Interviewer: The target is ribosomal protein YlxQ from an unclassified Candidatus Cloacimonadota bacterium.

Target sequence: MGSEEKYSHIINLMQFARKAGKMVSGTDACLRDLRNNNLKLIIIAEDTSLKTVKRITDARNILESAVPIIRWGTQKELSSALGLPISGIFGIKDGQFAAKVLEYYSN

Starting nanobody, numbered sequentially along the chain: QVQLAESGGGLVQPGGSLRLSCSASGGTSSIVGMGWYRQAPGKQRELVASILLVPPSLTNYADSVKGRFTISRDNVEKRVYLEMNNLKPEDTAVYYCNAWSYKKDYWGQGTQVTVSS

The predicted pose of the binder on its target:
């Protein structure tokens, strides 16, 4: 699978997850859902500030959460594709969606 | 402008089955997914099932309909079906076809499904 095809598949999955009500965006929303054990995957844009990344990773460590985190895309690309205000942190709330994203991310 | 046409609603008894159909016409090349929502009187419109029409194909269901409803697509056309089995009175609602692109949602006029003895 080529890198452009992988990119398209992950973008399509994120858009579908948003449409299905299975996505949250933004640091505070993701932290809230992480604390409530509602997330199955966290996607951090590659250009997200180290301060913001640390807020997420520290929270996951404190909670001893096994929720996977991937570094993928840019804030502008992801936010624009999702029709959302600029954000660097996105959470997937559903295991089926998360597993598919991870499948394409790893291959 | 994308236009959606639903069909297949009706009156059925509890335990019965119905098949809804929705086709999209007009400028459909930008449509990436389609699905079904429903709205009962006095309630908010809720997602029932949806399907991604571009790779990677994937389906999604509301918990209340998993195992009873199946969404499927035509391989060639922008058309989707909802097979509804083991229908219950709480499934009574107007069912709306939805299609979306990256920027816009499109909605049908709705078809009534009534589950009553």
């Amino acid at each position: 699978m080529g890198s452009e095809e992988k990119y398209s598949h992950i973008i399509n999955l994120m858009q579908f997850a948003r449409k299905a009500g299975k996505m949250v965006s933004g640091t505070d929303a993701c932290l809230r859902d992480l604390r409530n054990n509602n997330l199955k995957l966290i996607i951090i844009a590659e250009d997200t500030s180290l301060k913001t990344v640390k807020r997420i990773t520290d929270a996951r460590n404190i909670l001893e959460s096994a929720v996977p985190i991937i570094r993928w895309g840019t804030q502008k690309e992801l936010s624009s594709a999702l029709g959302l205000p600029i954000s660097g942190i996105f959470g997937i709330k559903d295991g089926q969606f998360a597993a598919k994203v991870l499948e394409y991310y790893s291959n | 402008q994308v236009q959606l046409a639903e069909s297949g609603g009706g009156l059925v008894q509890p335990g019965g089955s119905l098949r809804l159909s929705c086709s999209a016409s007009g400028g459909t090349s930008s449509i990436v997914g389609m699905g079904w929502y429903r709205q009962a009187p006095g309630k908010q419109r809720e997602l029932v099932a949806s399907i991604l029409l571009v790779p990677p194909s994937l389906t999604n269901y509301a918990d209340s309909v998993k195992g009873r409803f199946t969404i499927s697509r035509d391989n060639v056309e922008k058309r989707v079906y909802l097979e509804m089995n083991n229908l219950k009175p709480e499934d009574t609602a107007v069912y709306y076809c939805n299609a979306w692109s990256y920027k816009k949602d499109y909605w049908g006029q709705g078809t009534q499904v009534t589950v009553s003895s």

Designer: Every structure and change in binding here is predicted, not measured.

Interviewer: The first step changes the binder's serine 50 to aspartate and proline 55 to alanine, both in CDR2. What happens to predicted affinity?

Designer: It falls sharply, and no reliable pose emerges. Ser50 originally lies against the target's Phe16, while Pro55 touches target His9 and makes a backbone hydrogen bond to Asn12. Burying a charge beside an aromatic ring or loosening the loop could each be costly. The starting design remains the template for the next step.

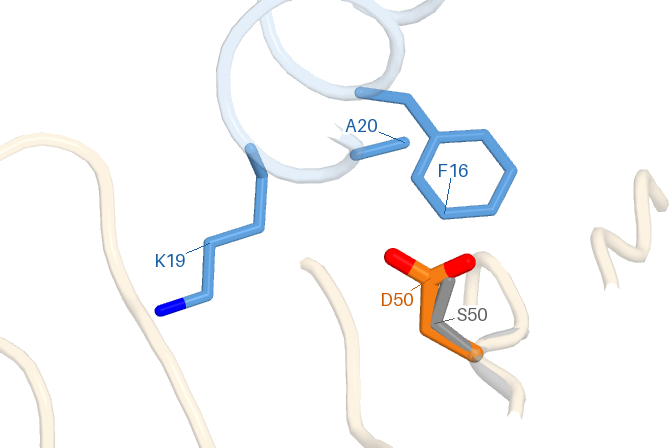
Serine 50 to aspartate, overlaid on the earlier pose near target Phe16, Lys19 and Ala20, with the old side chain gray, the new one orange and target residues blue. In every panel, a dashed line is a polar contact in that particular model; the description keeps to bonds found in a majority of the models.

Interviewer: Take leucine 52 to glycine in CDR2, with tryptophan 100 to leucine in CDR3. Does predicted binding match, exceed or fall short of the template's?

Designer: It falls far short, again without a dependable pose. The binder's Leu52 covers target Asn12 and Phe16, and Trp100 covers Phe16 and Lys19. Both substitutions remove bulk around Phe16, though their effects can't be separated.

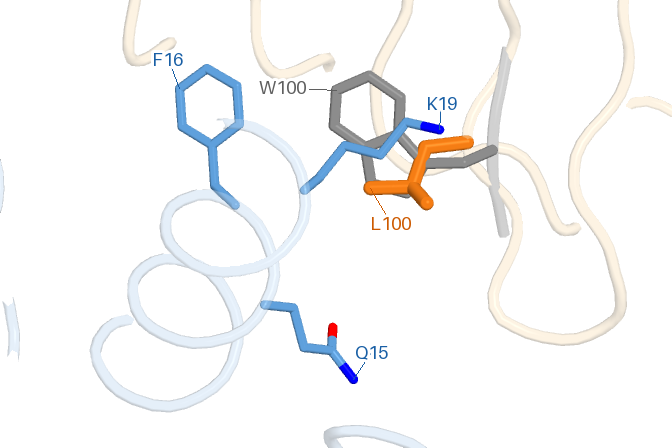
Tryptophan 100 to leucine, overlaid on the earlier pose near target Gln15, Phe16 and Lys19.

Interviewer: Would it bind better or worse after leucine 58 to valine, in CDR2?

Designer: Neither, it is predicted to be similar. Leu58 rests against the target's Phe16, Gln96 and Phe97. Valine keeps Phe16 and trades the other two for Leu13, so this largely hydrophobic patch seems to accept a smaller side chain. The template keeps leucine.

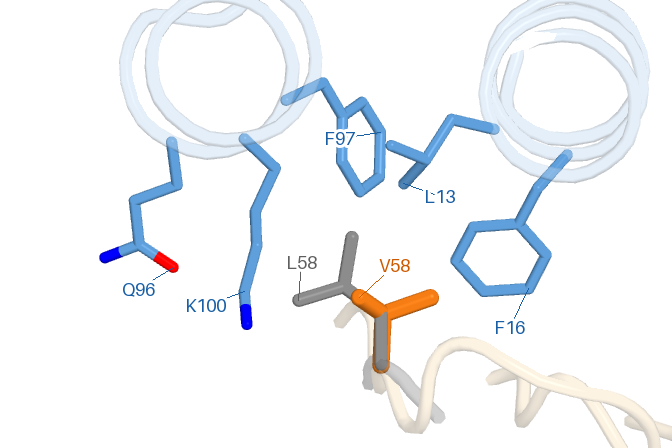
Leucine 58 to valine, with target Leu13, Phe16, Gln96, Phe97 and Lys100.

Interviewer: Describe the effect of tryptophan 100 to glutamine with tyrosine 102 to leucine, both in CDR3.

Designer: Predicted affinity drops steeply, and the binder can't be placed with confidence. The pair gives up Trp100's ring against target Phe16 and Lys19, along with Tyr102, which hydrogen-bonds to target Asn12 and leans on Gln15. Either loss might be responsible.

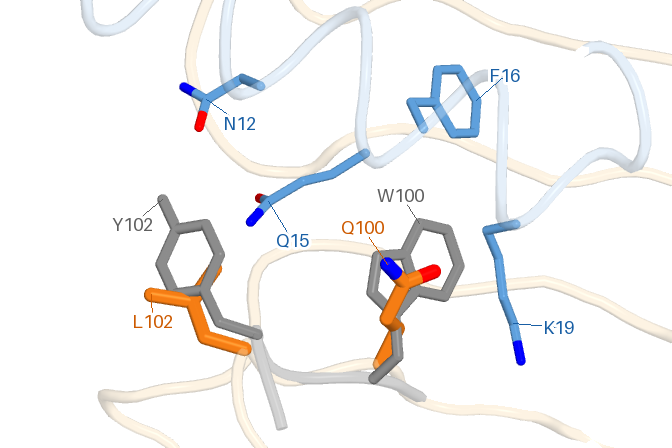
Tyrosine 102 to leucine and tryptophan 100 to glutamine, overlaid on the earlier pose near target Asn12, Gln15, Phe16 and Lys19.

Interviewer: How does leucine 58 to tyrosine compare with the template?

Designer: It falls well short in predicted binding, with no trustworthy pose. The space leucine fills beside target Phe16, Gln96 and Phe97 may be too tight for a rigid ring with a polar tip.

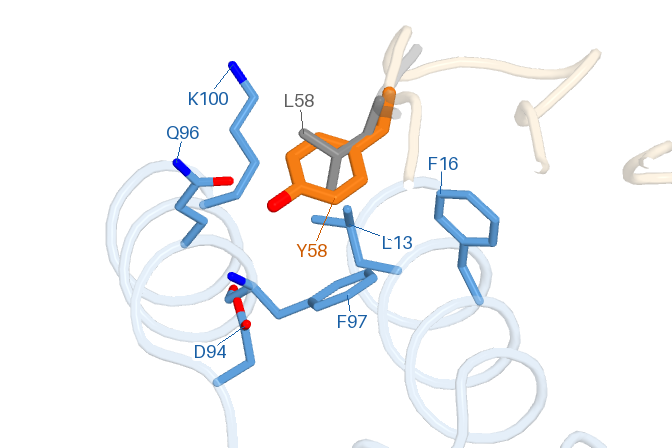
Leucine 58 to tyrosine, with target Leu13, Phe16, Asp94, Gln96, Phe97 and Lys100.

Interviewer: Better or worse with leucine 58 to isoleucine, plus asparagine 98 to threonine in CDR3?

Designer: Worse, by the prediction. Ile58 keeps leucine's target contacts and adds Leu13, and the binder's Tyr102 gains a contact with target Ile11 and a backbone hydrogen bond with Gln15. But Thr98 loses asparagine's hydrogen bond to target Lys19. That loss may outweigh the gains, though neither substitution is tested alone.

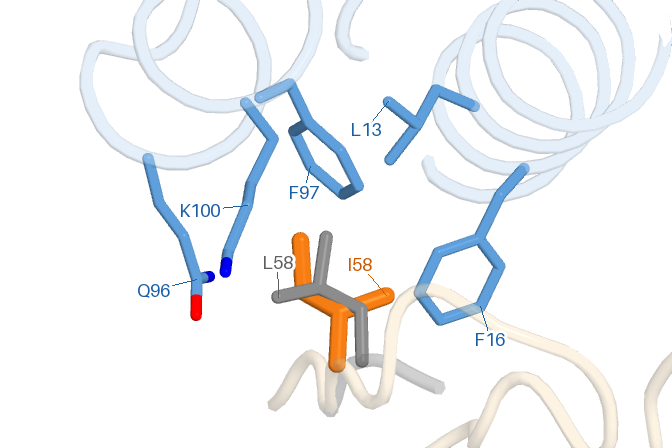
Leucine 58 to isoleucine, with target Leu13, Phe16, Gln96, Phe97 and Lys100.

Interviewer: What does tryptophan 100 to methionine do on its own?

Designer: Predicted affinity falls heavily, and no convincing pose remains. Methionine is hydrophobic, but its flexible chain probably can't replace a flat ring against target Phe16 and Lys19. We stay with the starting design.

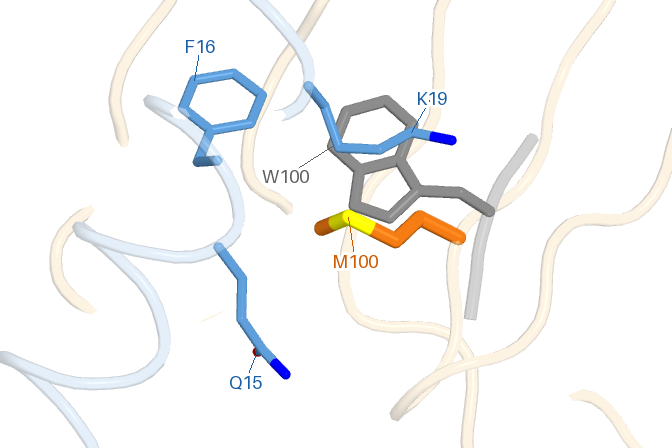
Tryptophan 100 to methionine, overlaid on the earlier pose near target Gln15, Phe16 and Lys19.

Interviewer: And where does tryptophan 100 to tyrosine stand against the template?

Designer: It exceeds it in predicted binding and becomes the new template. Tyr100 stays against target Lys19, though the Phe16 contact drops out in this model. An aromatic face suits lysine's long chain and positive charge, which may be why tyrosine serves where methionine doesn't. The contacts don't explain its advantage over tryptophan.

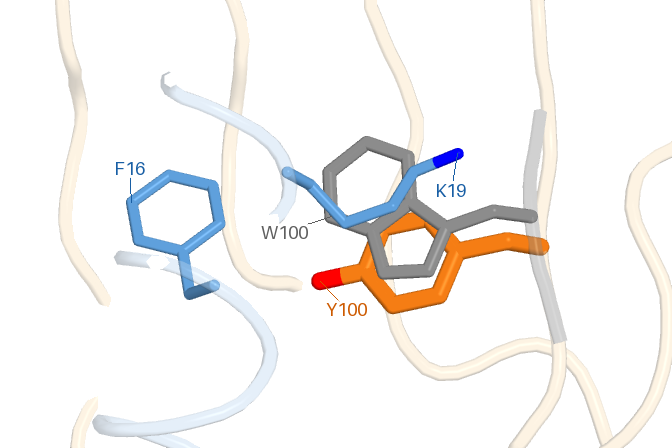
Tryptophan 100 to tyrosine, with target Phe16 and Lys19.

Interviewer: Would leucine 58 to methionine with tyrosine 102 to lysine bind better or worse?

Designer: Better, the prediction says, so both join Tyr100 in the template. Met58 meets the same target residues as leucine, Phe16, Gln96 and Phe97, and its flexibility may improve the fit. Lys102 gives up the hydrogen bond to target Asn12 and only grazes Gln15, so that bond appears dispensable here. Neither substitution can be credited alone.

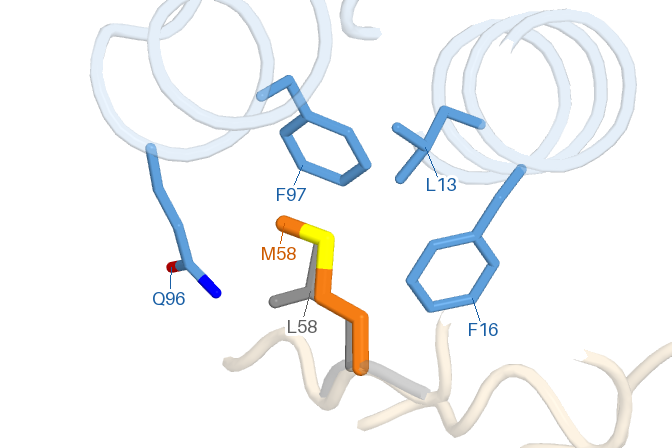
Leucine 58 to methionine, with target Leu13, Phe16, Gln96 and Phe97.

Interviewer: Describe the change from valine 54 to aspartate with proline 56 to tyrosine, in CDR2.

Designer: Predicted affinity falls. Asp54 loses valine's contact with target Asn12. Tyr56 keeps proline's partners, His9, Leu13 and Tyr104, and hydrogen-bonds to His9 and Asn12. However, the binder's Leu52 and Pro55 lose their links to Asn12, Met58 leaves Phe16, and binder Lys66 comes near the like-charged target Lys22. The binder seems to shift, and new contacts from its Val32 to Asn12 and its Asn60 to Ala20 don't compensate.

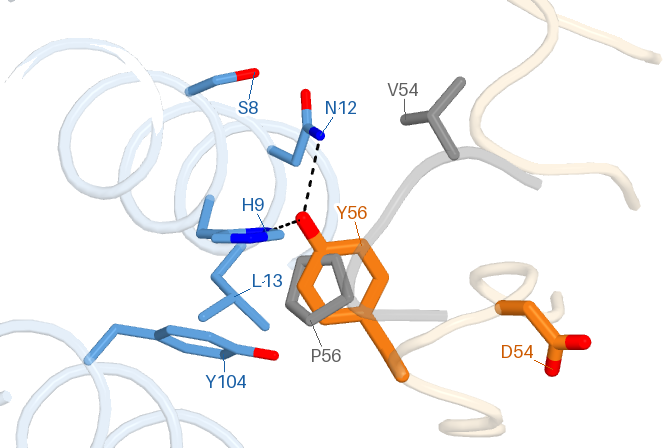
Proline 56 to tyrosine and valine 54 to aspartate, with target Ser8, His9, Asn12, Leu13 and Tyr104.

Interviewer: Does serine 57 to threonine, also in CDR2, match, exceed or trail the template?

Designer: It roughly matches it in predicted binding. Neither side chain makes lasting contact with the target, so the extra methyl group presumably has little to act on. Serine stays.

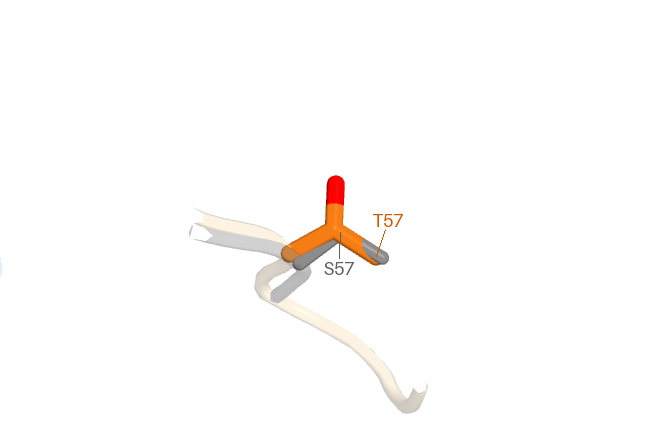
Serine 57 to threonine, with no target residue close enough to draw.

Interviewer: Better or worse after serine 30 to glycine, in CDR1?

Designer: Neither, binding is expected to be similar. This position has no stable contact with the target before or after, and any added loop flexibility seems to matter little. The template is unchanged.

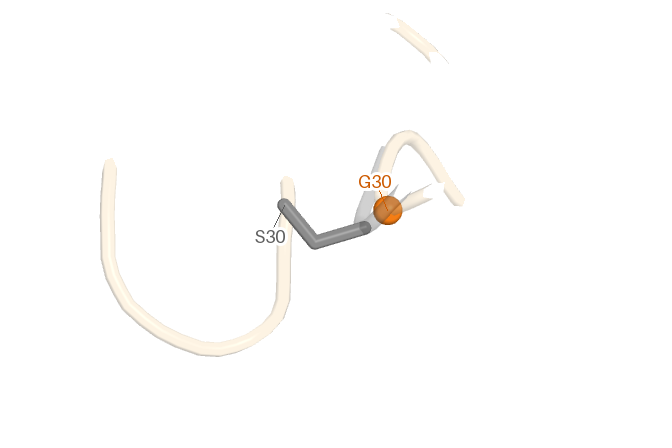
Serine 30 to glycine, with no target residue near enough to show.

Interviewer: What follows from tyrosine 100 to arginine?

Designer: Predicted affinity plunges, and the pose becomes uncertain. Arginine replaces the ring lying against target Lys19 with another positive charge, so repulsion probably adds to the lost packing.

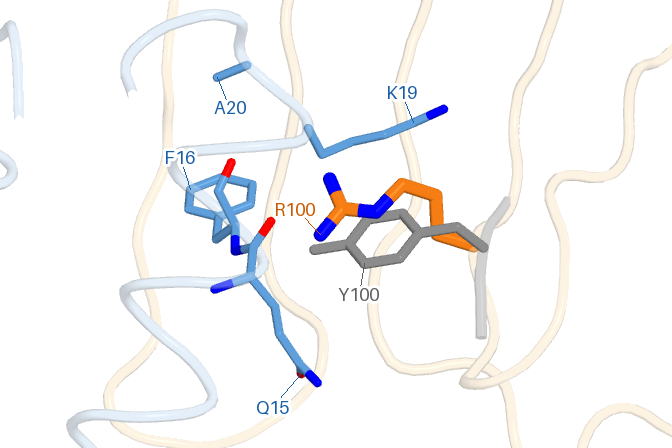
Tyrosine 100 to arginine, overlaid on the earlier pose near target Gln15, Phe16, Lys19 and Ala20.

Interviewer: How does leucine 52 to glutamine measure up to the template?

Designer: It falls short in predicted binding. Gln52 still touches target Asn12 and Phe16, so the partners alone don't explain it. A polar amide probably makes a poorer cover for the phenyl ring than leucine does.

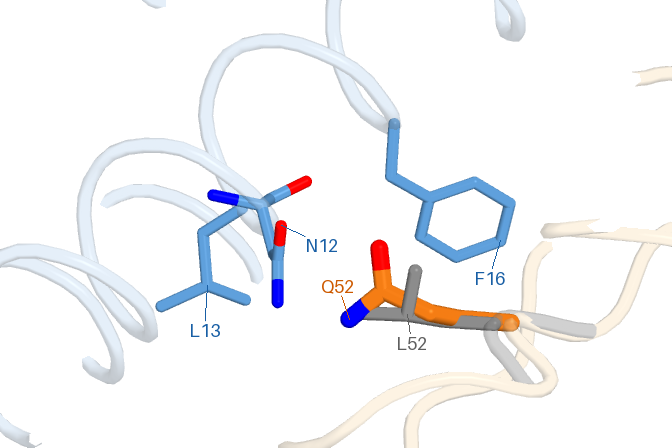
Leucine 52 to glutamine, with target Asn12, Leu13 and Phe16.

Interviewer: Would tyrosine 100 to proline bind better or worse?

Designer: Much worse, according to the prediction. Pro100 still touches target Lys19, but over in CDR2, Met58 loses target Phe16 and Thr59 loses its backbone hydrogen bond to Gln96. Proline has no aromatic face and constrains the backbone, which may change how the whole binder sits.

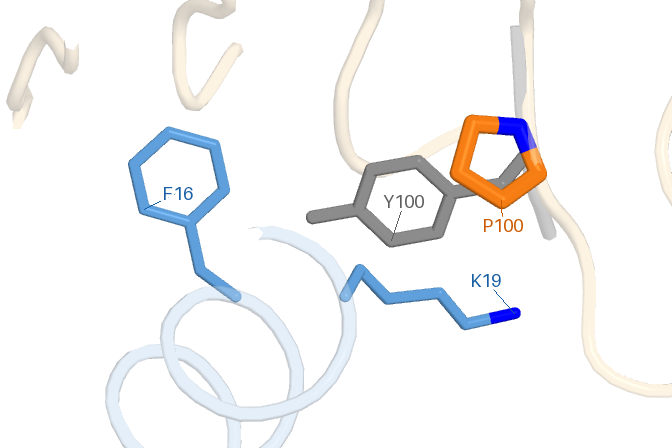
Tyrosine 100 to proline, with target Phe16 and Lys19.

Interviewer: Describe the effect of asparagine 98 to tryptophan.

Designer: Predicted affinity rises, and this becomes the template. Asn98 hydrogen-bonds to target Lys19 in the starting design, but by now only brushes it. Trp98 lies against that lysine, probably giving it a second aromatic face alongside Tyr100. The short threonine tried earlier makes no such contact.

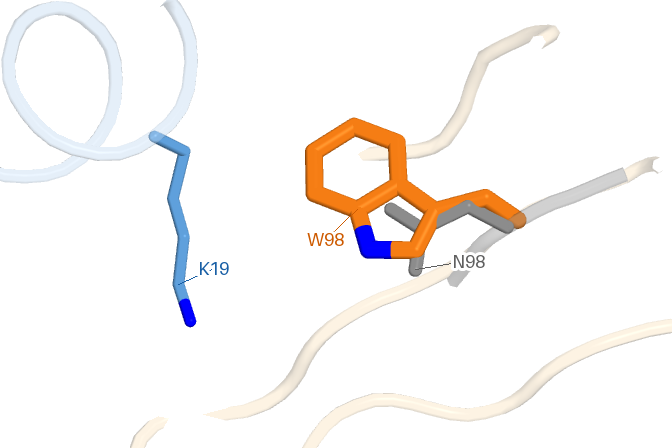
Asparagine 98 to tryptophan, with target Lys19.

Interviewer: Does leucine 52 to isoleucine retain, exceed or fall short of that template's binding?

Designer: It is predicted to fall far short. Ile52 keeps target Phe16 but loses Asn12. The binder's Val54 also leaves Asn12, and Ser50 and Met58 come off Phe16, while Val32 and Trp98 move onto it. Branching closer to the backbone apparently upsets the packing, so shape seems to matter here as well as hydrophobicity. Leucine stays.

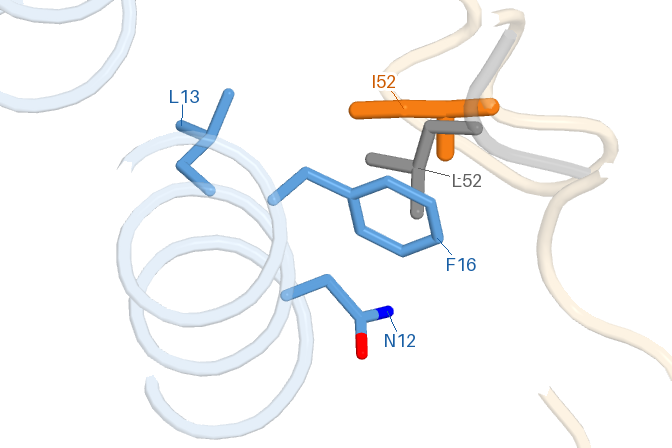
Leucine 52 to isoleucine, with target Asn12, Leu13 and Phe16.

Interviewer: Which design comes out best overall?

Designer: The one carrying leucine 58 to methionine, asparagine 98 to tryptophan, tryptophan 100 to tyrosine and tyrosine 102 to lysine. It is predicted to bind far better than the start, with a confidently modelled interface in which Tyr100 touches both target Phe16 and Lys19.

Final sequence: QVQLAESGGGLVQPGGSLRLSCSASGGTSSIVGMGWYRQAPGKQRELVASILLVPPSMTNYADSVKGRFTISRDNVEKRVYLEMNNLKPEDTAVYYCWAYSKKKDYWGQGTQVTVSS

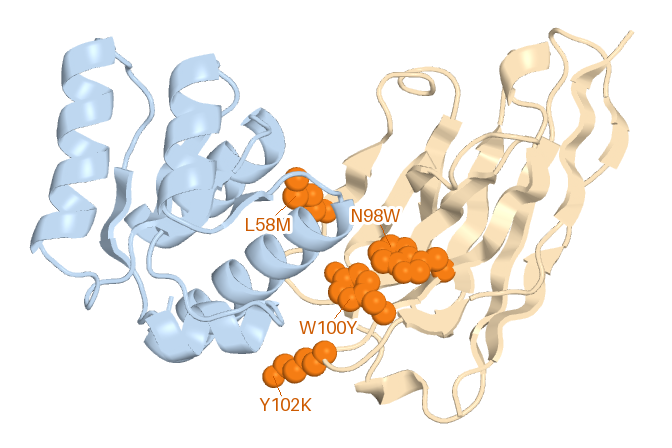
The final complex, with the target pale blue, the binder pale orange and side chains that differ from the start as orange spheres.

Interviewer: What does this target want from a binder?

Designer: The predictions favor close packing around two helical target residues, Phe16 and Lys19. The binder surrounds Phe16 with Ser50, Leu52, Met58, Tyr100 and the framework residue Asn60. Position 52 does best with leucine. Position 58, which also meets target Gln96 and Phe97, suits a nonaromatic hydrophobic side chain.

For Lys19, they favor aromatic rings, tryptophan at binder position 98 and tyrosine at 100, next to a salt bridge from Asp105. They also favor keeping the binder's Val54, Pro55 and Pro56 along target His9, Asn12, Leu13 and Tyr104. The backbone hydrogen bonds from Pro55 to target Asn12 and from Thr59 to target Gln96 persist in the best design, as does framework Leu47's contact with target Ala20.

They disfavor nonaromatic residues at binder position 100, tyrosine at 58, and glutamine or isoleucine at 52. Aspartate at 50 or 54 is suspect, though each appears only in a pair. The small changes at 30 and 57, which make no lasting target contact, offer no clear predicted gain.